# Substitutions in a minibinder against CymR

The target was the bacterial HTH-type transcriptional regulator CymR.

Target sequence: MTVIFSKKCEYGMQAVLYLAANNKDTTKSSDQISRALKIPKEFISKILQSLRNSGLIFSTKGKSGGFGLAKDPSQIKLIDIVQAIDGLEMFNSCVLGFPECSPDTPCPVHDSWGALRTKAFEMLSTETLDQLKDKTLTKIKTLQQE

Starting binder sequence: SRRGREALRDVQAAVRTFERQGKSREVALFEALILALLFYGDSPELRRRAERLGAEPTPENQEILRRLLAEFFRRHGLRPSSAN

Predicted structure:
């Protein structure tokens, strides 16, 4: 399923999850986000700009400036993050990443890619950030009990 | 071009960041070049290739990545990166 999310979208989801988990009282600077996620500042800054331009996060200036969520996590759907980072064109790409998939020489999954994209789009359109955050925290607790 | 120069600066900074995280220069350069193609690549096909190459950091994939990045900088009026 990593084929559905670009690396940029993964970074975007990590950034939004980080802000949701750590945005209780303060904003987070690009340096703080970069260190927490281990993503070079220059690239995470571009992700943060895309998220801001889409209205998912806000930024403030000044010595205590940084980034925070612009909406309640229950109002942010996973598809919103995908749209903010990559747009929706990724749903037109070959699921296996072949640039040469064609009707004349289809790969085994060429005709079923549409069905997979539809199910993935439905999932991204219904899952909210707070639901994902809760599931993530539950999984971490389960792993730590082992 | 301005976009090309920006990409080069970002790669150089990312290499330093990855090296500070304890990665070898070879790994740091490989990962920085993958990021540059992901963020500055001008086609979905190029970006998908970069993601596939990043999944397997073999010497062969590093050479393919180097060629792709050199082509990118060439299109933006810059000389290819040095031998790394």
């Amino acid at each position: 399923m990593t084929v559905i999310f670009s690396k940029k979208c993964e970074y975007g989801m990590q950034a939004v999850l980080y802000l949701a988990a750590n945005n209780k009282d303060t904003t987070k600077s690009s340096d703080q986000i970069s260190r927490a996620l281990k993503i070079p500042k220059e690239f995470i800054s571009k992700i943060l700009q895309s998220l801001r331009n889409s209205g998912l996060i806000f930024s403030t200036k000044g010595k205590s400036g940084g980034f925070g969520l612009a909406k309640d996590p229950s109002q942010i759907k996973l598809i919103d993050i995908v749209q903010a980072i990559d747009g929706l064109e990724m749903f037109n790409s070959c699921v296996l990443g072949f640039p040469e998939c064609s009707p004349d020489t289809p790969c085994p999954v060429h005709d079923s890619w549409g069905a997979l994209r539809t199910k993935a789009f439905e999932m991204l359109s219904t899952e909210t950030l707070d639901q994902l955050k809760d599931k993530t925290l539950t999984k971490i607790k389960t792993l730590q009990q082992e | 071009s301005r976009r090309g120069r920006e990409a080069l600066r970002d790669v150089q900074a990312a290499v330093r960041t990855f090296e500070r995280q304890g990665k070898s220069r070879e790994v740091a350069l490989f990962e920085a070049l993958i990021l540059a193609l992901l963020f500055y690549g001008d086609s979905p096909e190029l970006r998908r290739r970069a993601e596939r190459l990043g999944a397997e950091p073999t010497p062969e994939n590093q050479e393919i990545l180097r060629r792709l990045l050199a082509e990118f900088f060439r299109r933006h009026g810059l000389r290819p990166s040095s031998a790394n």

All structures and all effects of substitutions were predicted by computation, not measured.

## 1. A14W

Predicted affinity for the A14W candidate dropped sharply from that of the starting design, the first incumbent. Ala14, in binder helix 1, had rested against the target's Pro40 and Phe43, and with tryptophan there, no reliable complex emerged. A space suited to a methyl group probably could not hold an indole ring.

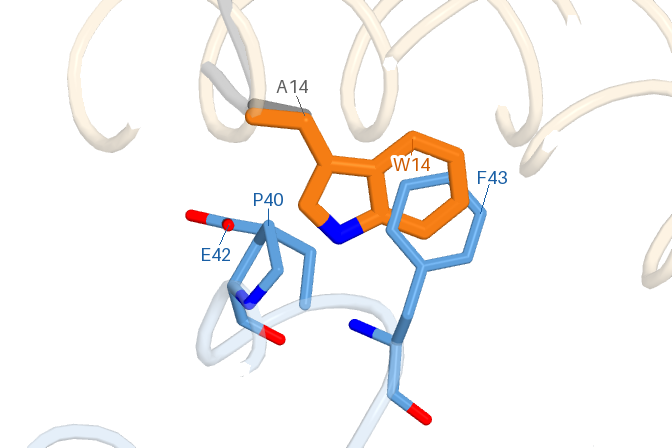
A14W laid onto the earlier pose, with the old side chain gray, the new one orange, and target Pro40, Glu42 and Phe43 blue. Here and below, any dashes link polar atoms that lie close in one sampled model; the discussion ignores those that don't recur across predictions.

## 2. F39R

The modelled complex bearing F39R was likely far looser than the incumbent's. Phe39, in binder helix 2, had contacted the target's Lys8, Tyr11, Phe43, Lys46 and Ile47. The arginine candidate could not be placed with confidence, plausibly because it put a positive charge among nonpolar side chains and two lysines.

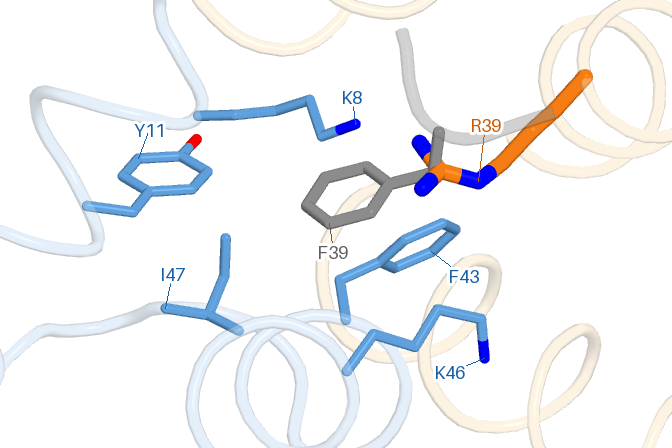
F39R laid onto the earlier pose, among target Lys8, Tyr11, Phe43, Lys46 and Ile47.

## 3. F39K

Our model estimated that F39K greatly diminished binding, and it found no dependable arrangement of the two chains. Lysine's flexible hydrocarbon stem was presumably a poor replacement for a flat ring against the target's Tyr11 and Phe43, and it carried the same charge as arginine.

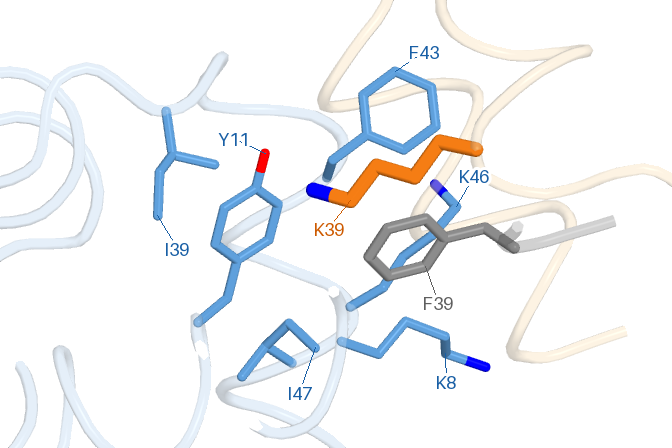
F39K laid onto the earlier pose, with target residues including Tyr11, Phe43 and Lys46.

## 4. T17V

For the T17V candidate, computed affinity fell far below the incumbent's. Thr17, in binder helix 1, had touched the target's Pro40, whereas the candidate's placement was uncertain. Valine is nearly the same shape, with a methyl in place of the hydroxyl. Threonine had shown no hydrogen bond to the target, so the contacts did not explain the loss.

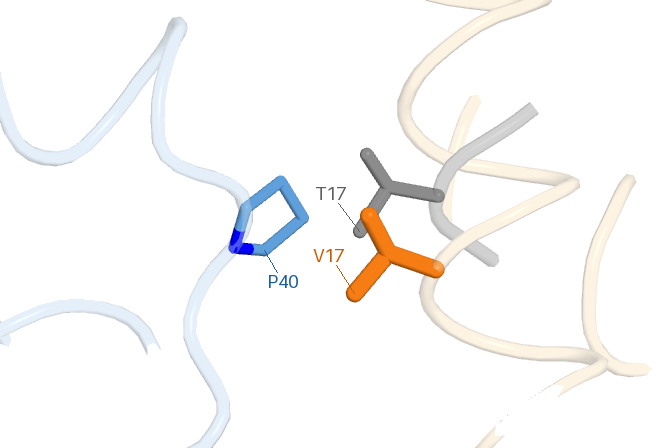
T17V beside target Pro40.

## 5. L35W

Versus the incumbent, L35W was predicted to be a much weaker binder. Leu35, in binder helix 2, had nestled against the target's Tyr11, Pro40 and Phe43. Tryptophan gave no convincing complex, which suggested that its bulk crowded these three rings despite its hydrophobic character.

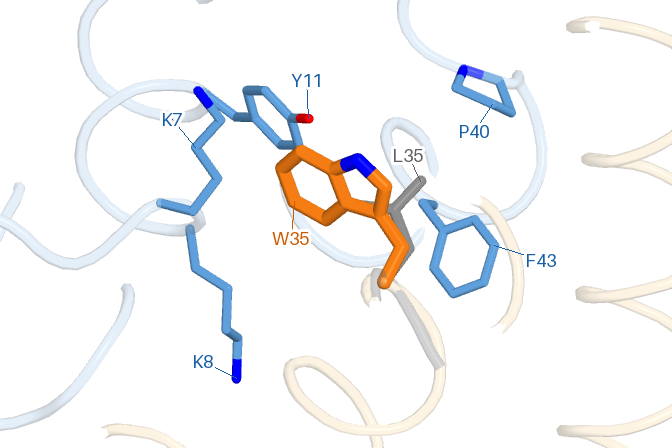
L35W laid onto the earlier pose, near target Lys7, Lys8, Tyr11, Pro40 and Phe43.

## 6. E51Y

Predicted affinity went down steeply with E51Y. Glu51, in binder helix 3, had lain against the target's Ser6 and hydrogen-bonded to the backbone of its Lys7. The candidate's binding geometry was unresolved. A carboxylate is a good partner for a backbone amide, and the bulky, neutral tyrosine probably could not take over that role.

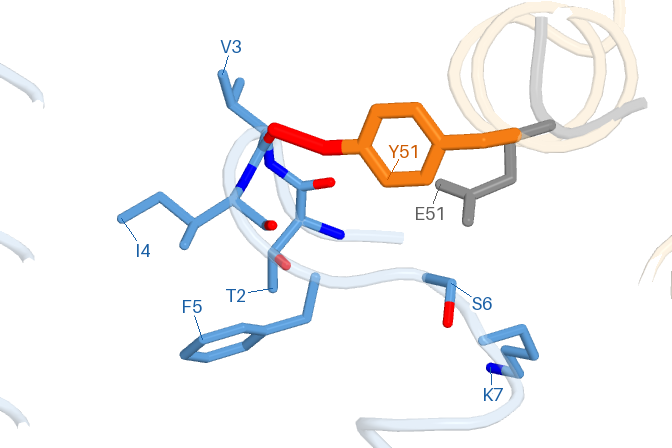
E51Y alongside the target segment from Thr2 to Lys7.

## 7. L38Q

The complex with L38Q was expected to be looser than the incumbent's. Leu38, in binder helix 2, had leaned on the target's Lys7, while the glutamine candidate had no well-defined placement. Much of a lysine side chain is hydrocarbon, which may explain a preference for a nonpolar neighbor.

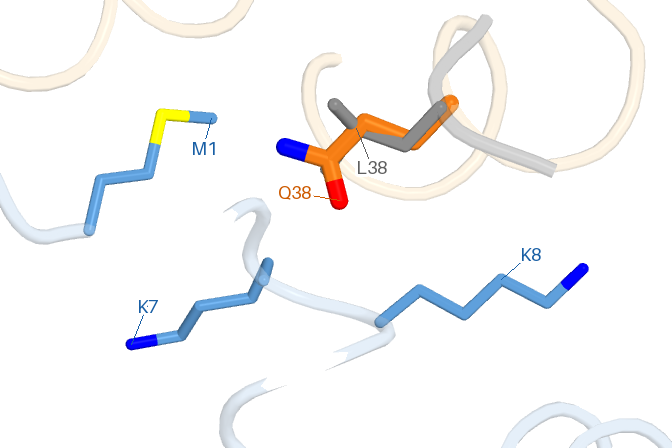
L38Q near target Met1, Lys7 and Lys8.

## 8. E19R

Our model estimated that E19R boosted binding, and this candidate became the incumbent. Neither glutamate nor arginine at this site in binder helix 1 kept a consistent contact with the target. The charge reversal may have acted within the binder itself, but the contacts offered no explanation.

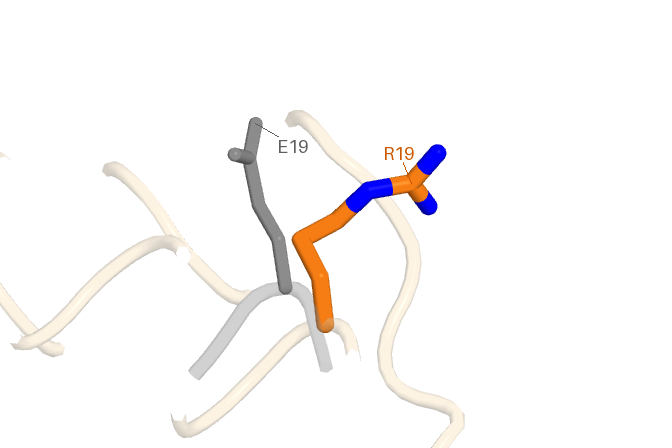
E19R, with no target residue close enough to be drawn.

## 9. V11F

With V11F added, computed affinity rose, making E19R+V11F the incumbent. Val11, in binder helix 1, had made no lasting target contact, and the larger phenylalanine just grazed the target's Phe43. The ring may have extended the nonpolar interface, although so light a touch was weak evidence for a cause.

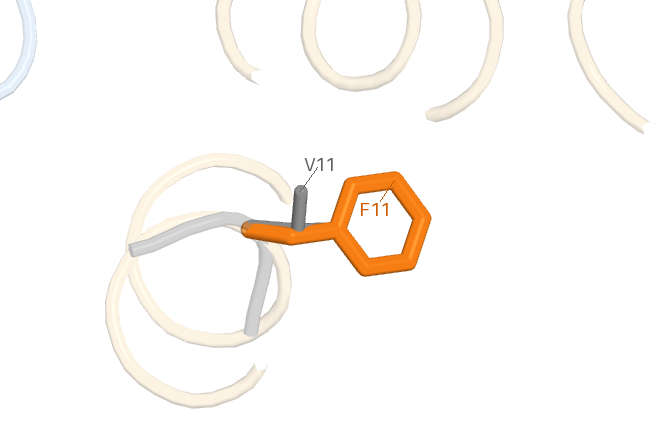
V11F, with no target residue within drawing range.

## 10. L35W

Versus the new incumbent, L35W was again predicted to be a far weaker binder. The binder's Leu35 had still been seated against the target's Tyr11, Pro40 and Phe43, and tryptophan once more left the complex uncertain. The gains elsewhere had apparently made no room for a larger side chain.

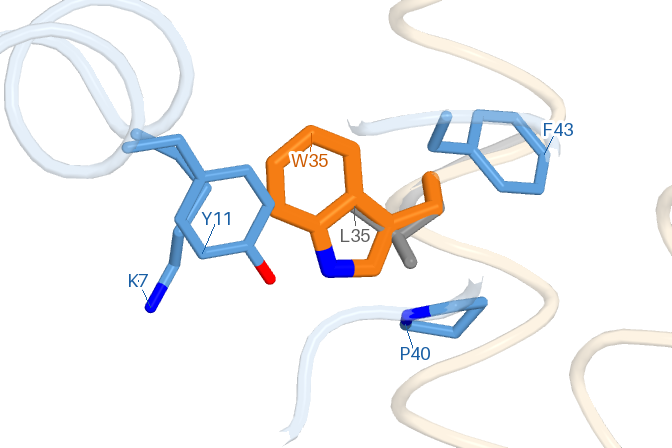
L35W laid onto the earlier pose, beside target Lys7, Tyr11, Pro40 and Phe43.

## 11. L38V

Predicted affinity went up with L38V, and E19R+V11F+L38V became the incumbent. In the previous incumbent, the binder's Leu38 had contacted the target's Lys7 and Lys8, with a hydrogen bond from its own backbone to Lys8. Valine kept only the packing against Lys8, but the binder's Phe39 regained a contact with target Tyr11 seen in the starting design. Taken with L38Q, this suggested that a compact nonpolar residue helped its aromatic neighbor settle.

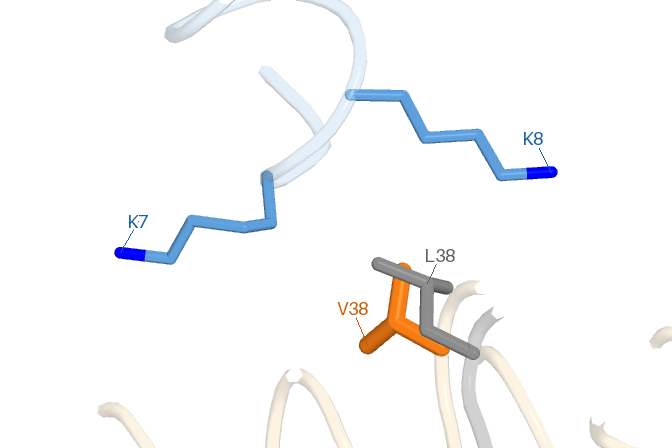
L38V next to target Lys7 and Lys8.

## 12. V27E

The modelled complex bearing V27E was likely about as tight as the incumbent's, and the substitution was not kept. Neither residue at this site in binder helix 2 engaged the target steadily, which may be why a new charge was tolerated.

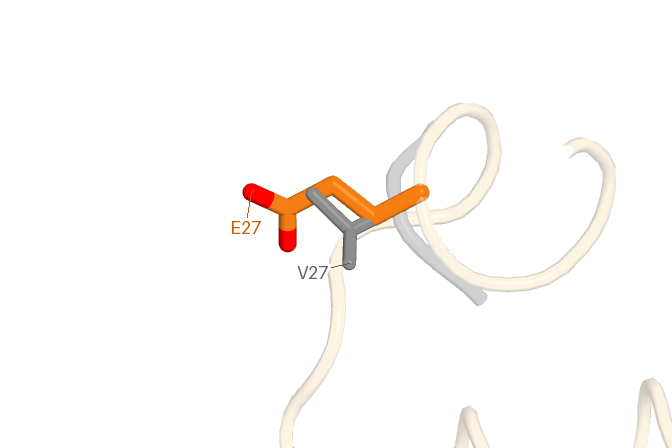
V27E, with no target residue near enough to show.

## 13. F39Q

Our model estimated that F39Q severely weakened binding. The binder's Phe39 had been surrounded by the target's Lys8, Tyr11, Phe43, Lys46 and Ile47, and glutamine yielded no trustworthy complex. Because glutamine is neutral, charge repulsion could not account for every loss at this position. Removal of the hydrophobic ring was the likelier common cause.

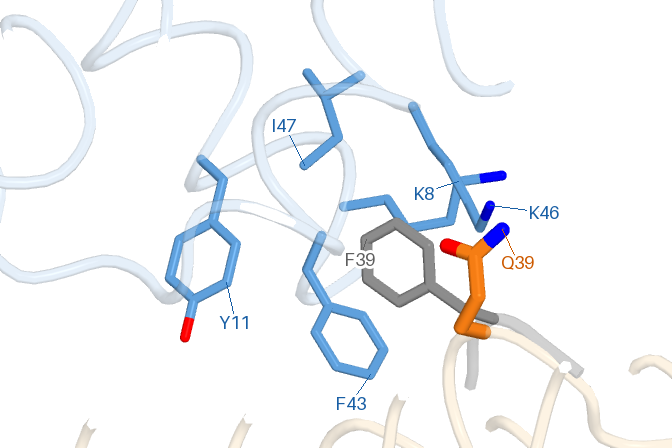
F39Q among target Lys8, Tyr11, Phe43, Lys46 and Ile47.

## 14. Y40H

For the Y40H candidate, predicted affinity stayed roughly level, so the incumbent stood. Tyr40, in binder helix 2, had packed against the target's Lys46 and hydrogen-bonded to it, while histidine only brushed target Phe43 and Lys46. That hydrogen bond seemed to add little, perhaps because water could satisfy the lysine equally well.

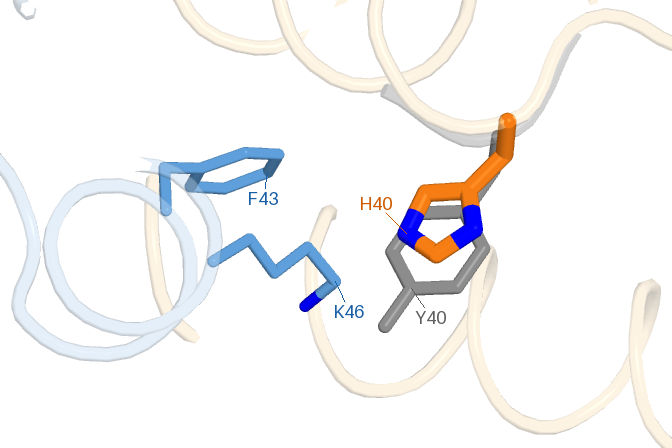
Y40H beside target Phe43 and Lys46.

## 15. R52K

Versus the incumbent, R52K was expected to bind about equally well, and it was not carried forward. The substitution preserved a positive charge in binder helix 3, at a site where neither side chain had a persistent target contact.

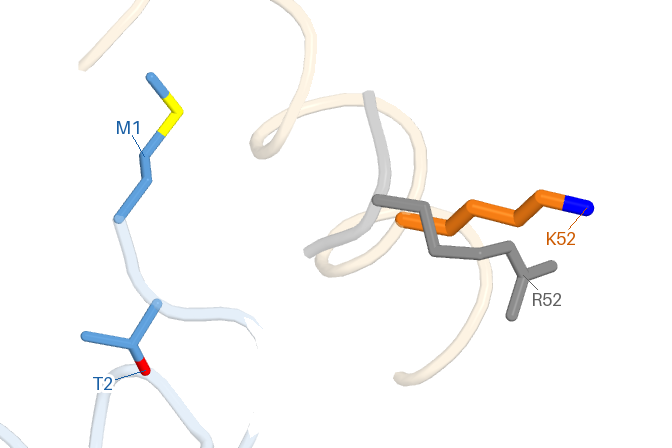
R52K with target Met1 and Thr2.

## 16. E51L

Predicted affinity fell sharply with E51L. The binder's Glu51 had touched the target's Ser6 and Lys7 and hydrogen-bonded to the Lys7 backbone, whereas leucine held no stable contact. A close approach of like charges, binder Arg9 and target Lys46, also disappeared, but any relief did not compensate. As with tyrosine, loss of the carboxylate was the probable cause.

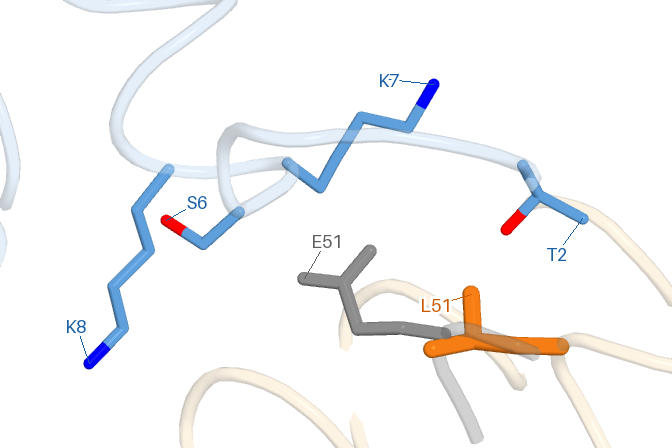
E51L near target Thr2, Ser6, Lys7 and Lys8.

## 17. L35A

The complex bearing L35A was predicted to be far looser than the incumbent's. The binder's Leu35 had reached the target's Lys7, Tyr11, Pro40 and Phe43, but alanine reached only Phe43. Elsewhere, binder Val38 picked up a contact with target Lys7, while target Lys46 lost both its proximity to binder Arg9 and its salt bridge with binder Asp10. Alanine apparently underfilled the space that tryptophan overfilled.

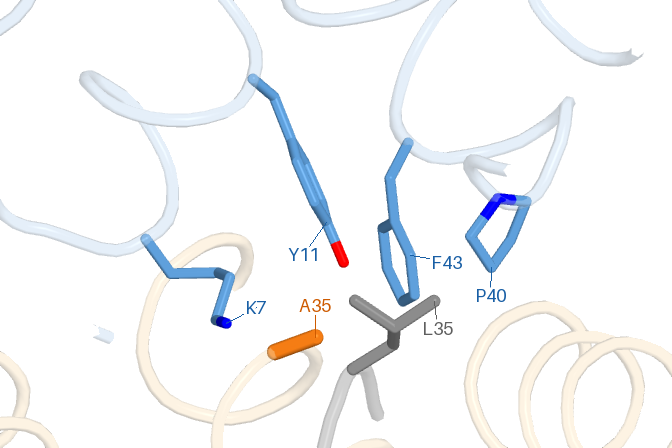
L35A facing target Lys7, Tyr11, Pro40 and Phe43.

## The final design and what CymR wants from a binder

The best design was E19R+V11F+L38V. It was predicted to bind far better than the start, and its interface was modelled with confidence.

Final binder sequence: SRRGREALRDFQAAVRTFRRQGKSREVALFEALILALVFYGDSPELRRRAERLGAEPTPENQEILRRLLAEFFRRHGLRPSSAN

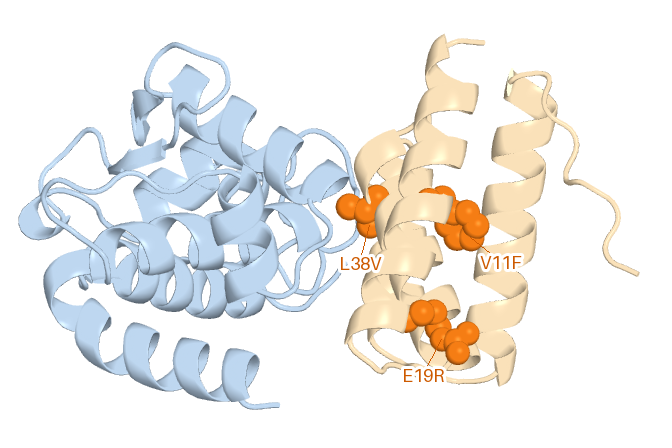
The final complex, with the target pale blue, the binder pale orange, and the side chains changed by E19R+V11F+L38V as orange spheres.

The predictions favored a closely fitted nonpolar surface over the target's Tyr11, Pro40, Phe43 and Ile47. On the binder, that meant an aromatic ring at position 39, a medium aliphatic side chain such as leucine at 35, and a small residue at 14. Around this core, they favored binder Glu51 bonded to the backbone of target Lys7, and threonine over valine at 17. Binder Asp10 formed a salt bridge with target Lys46, although it was never itself varied.

The predicted gains came from outside that core: a compact valine at binder position 38, phenylalanine at 11 and, for reasons the contacts did not show, arginine at 19. Positions 27, 40 and 52 each tolerated the one substitution tried. The predictions argued against polar or charged residues at 39, glutamine at 38, tryptophan at 14, large changes of size at 35, and giving up the carboxylate at 51.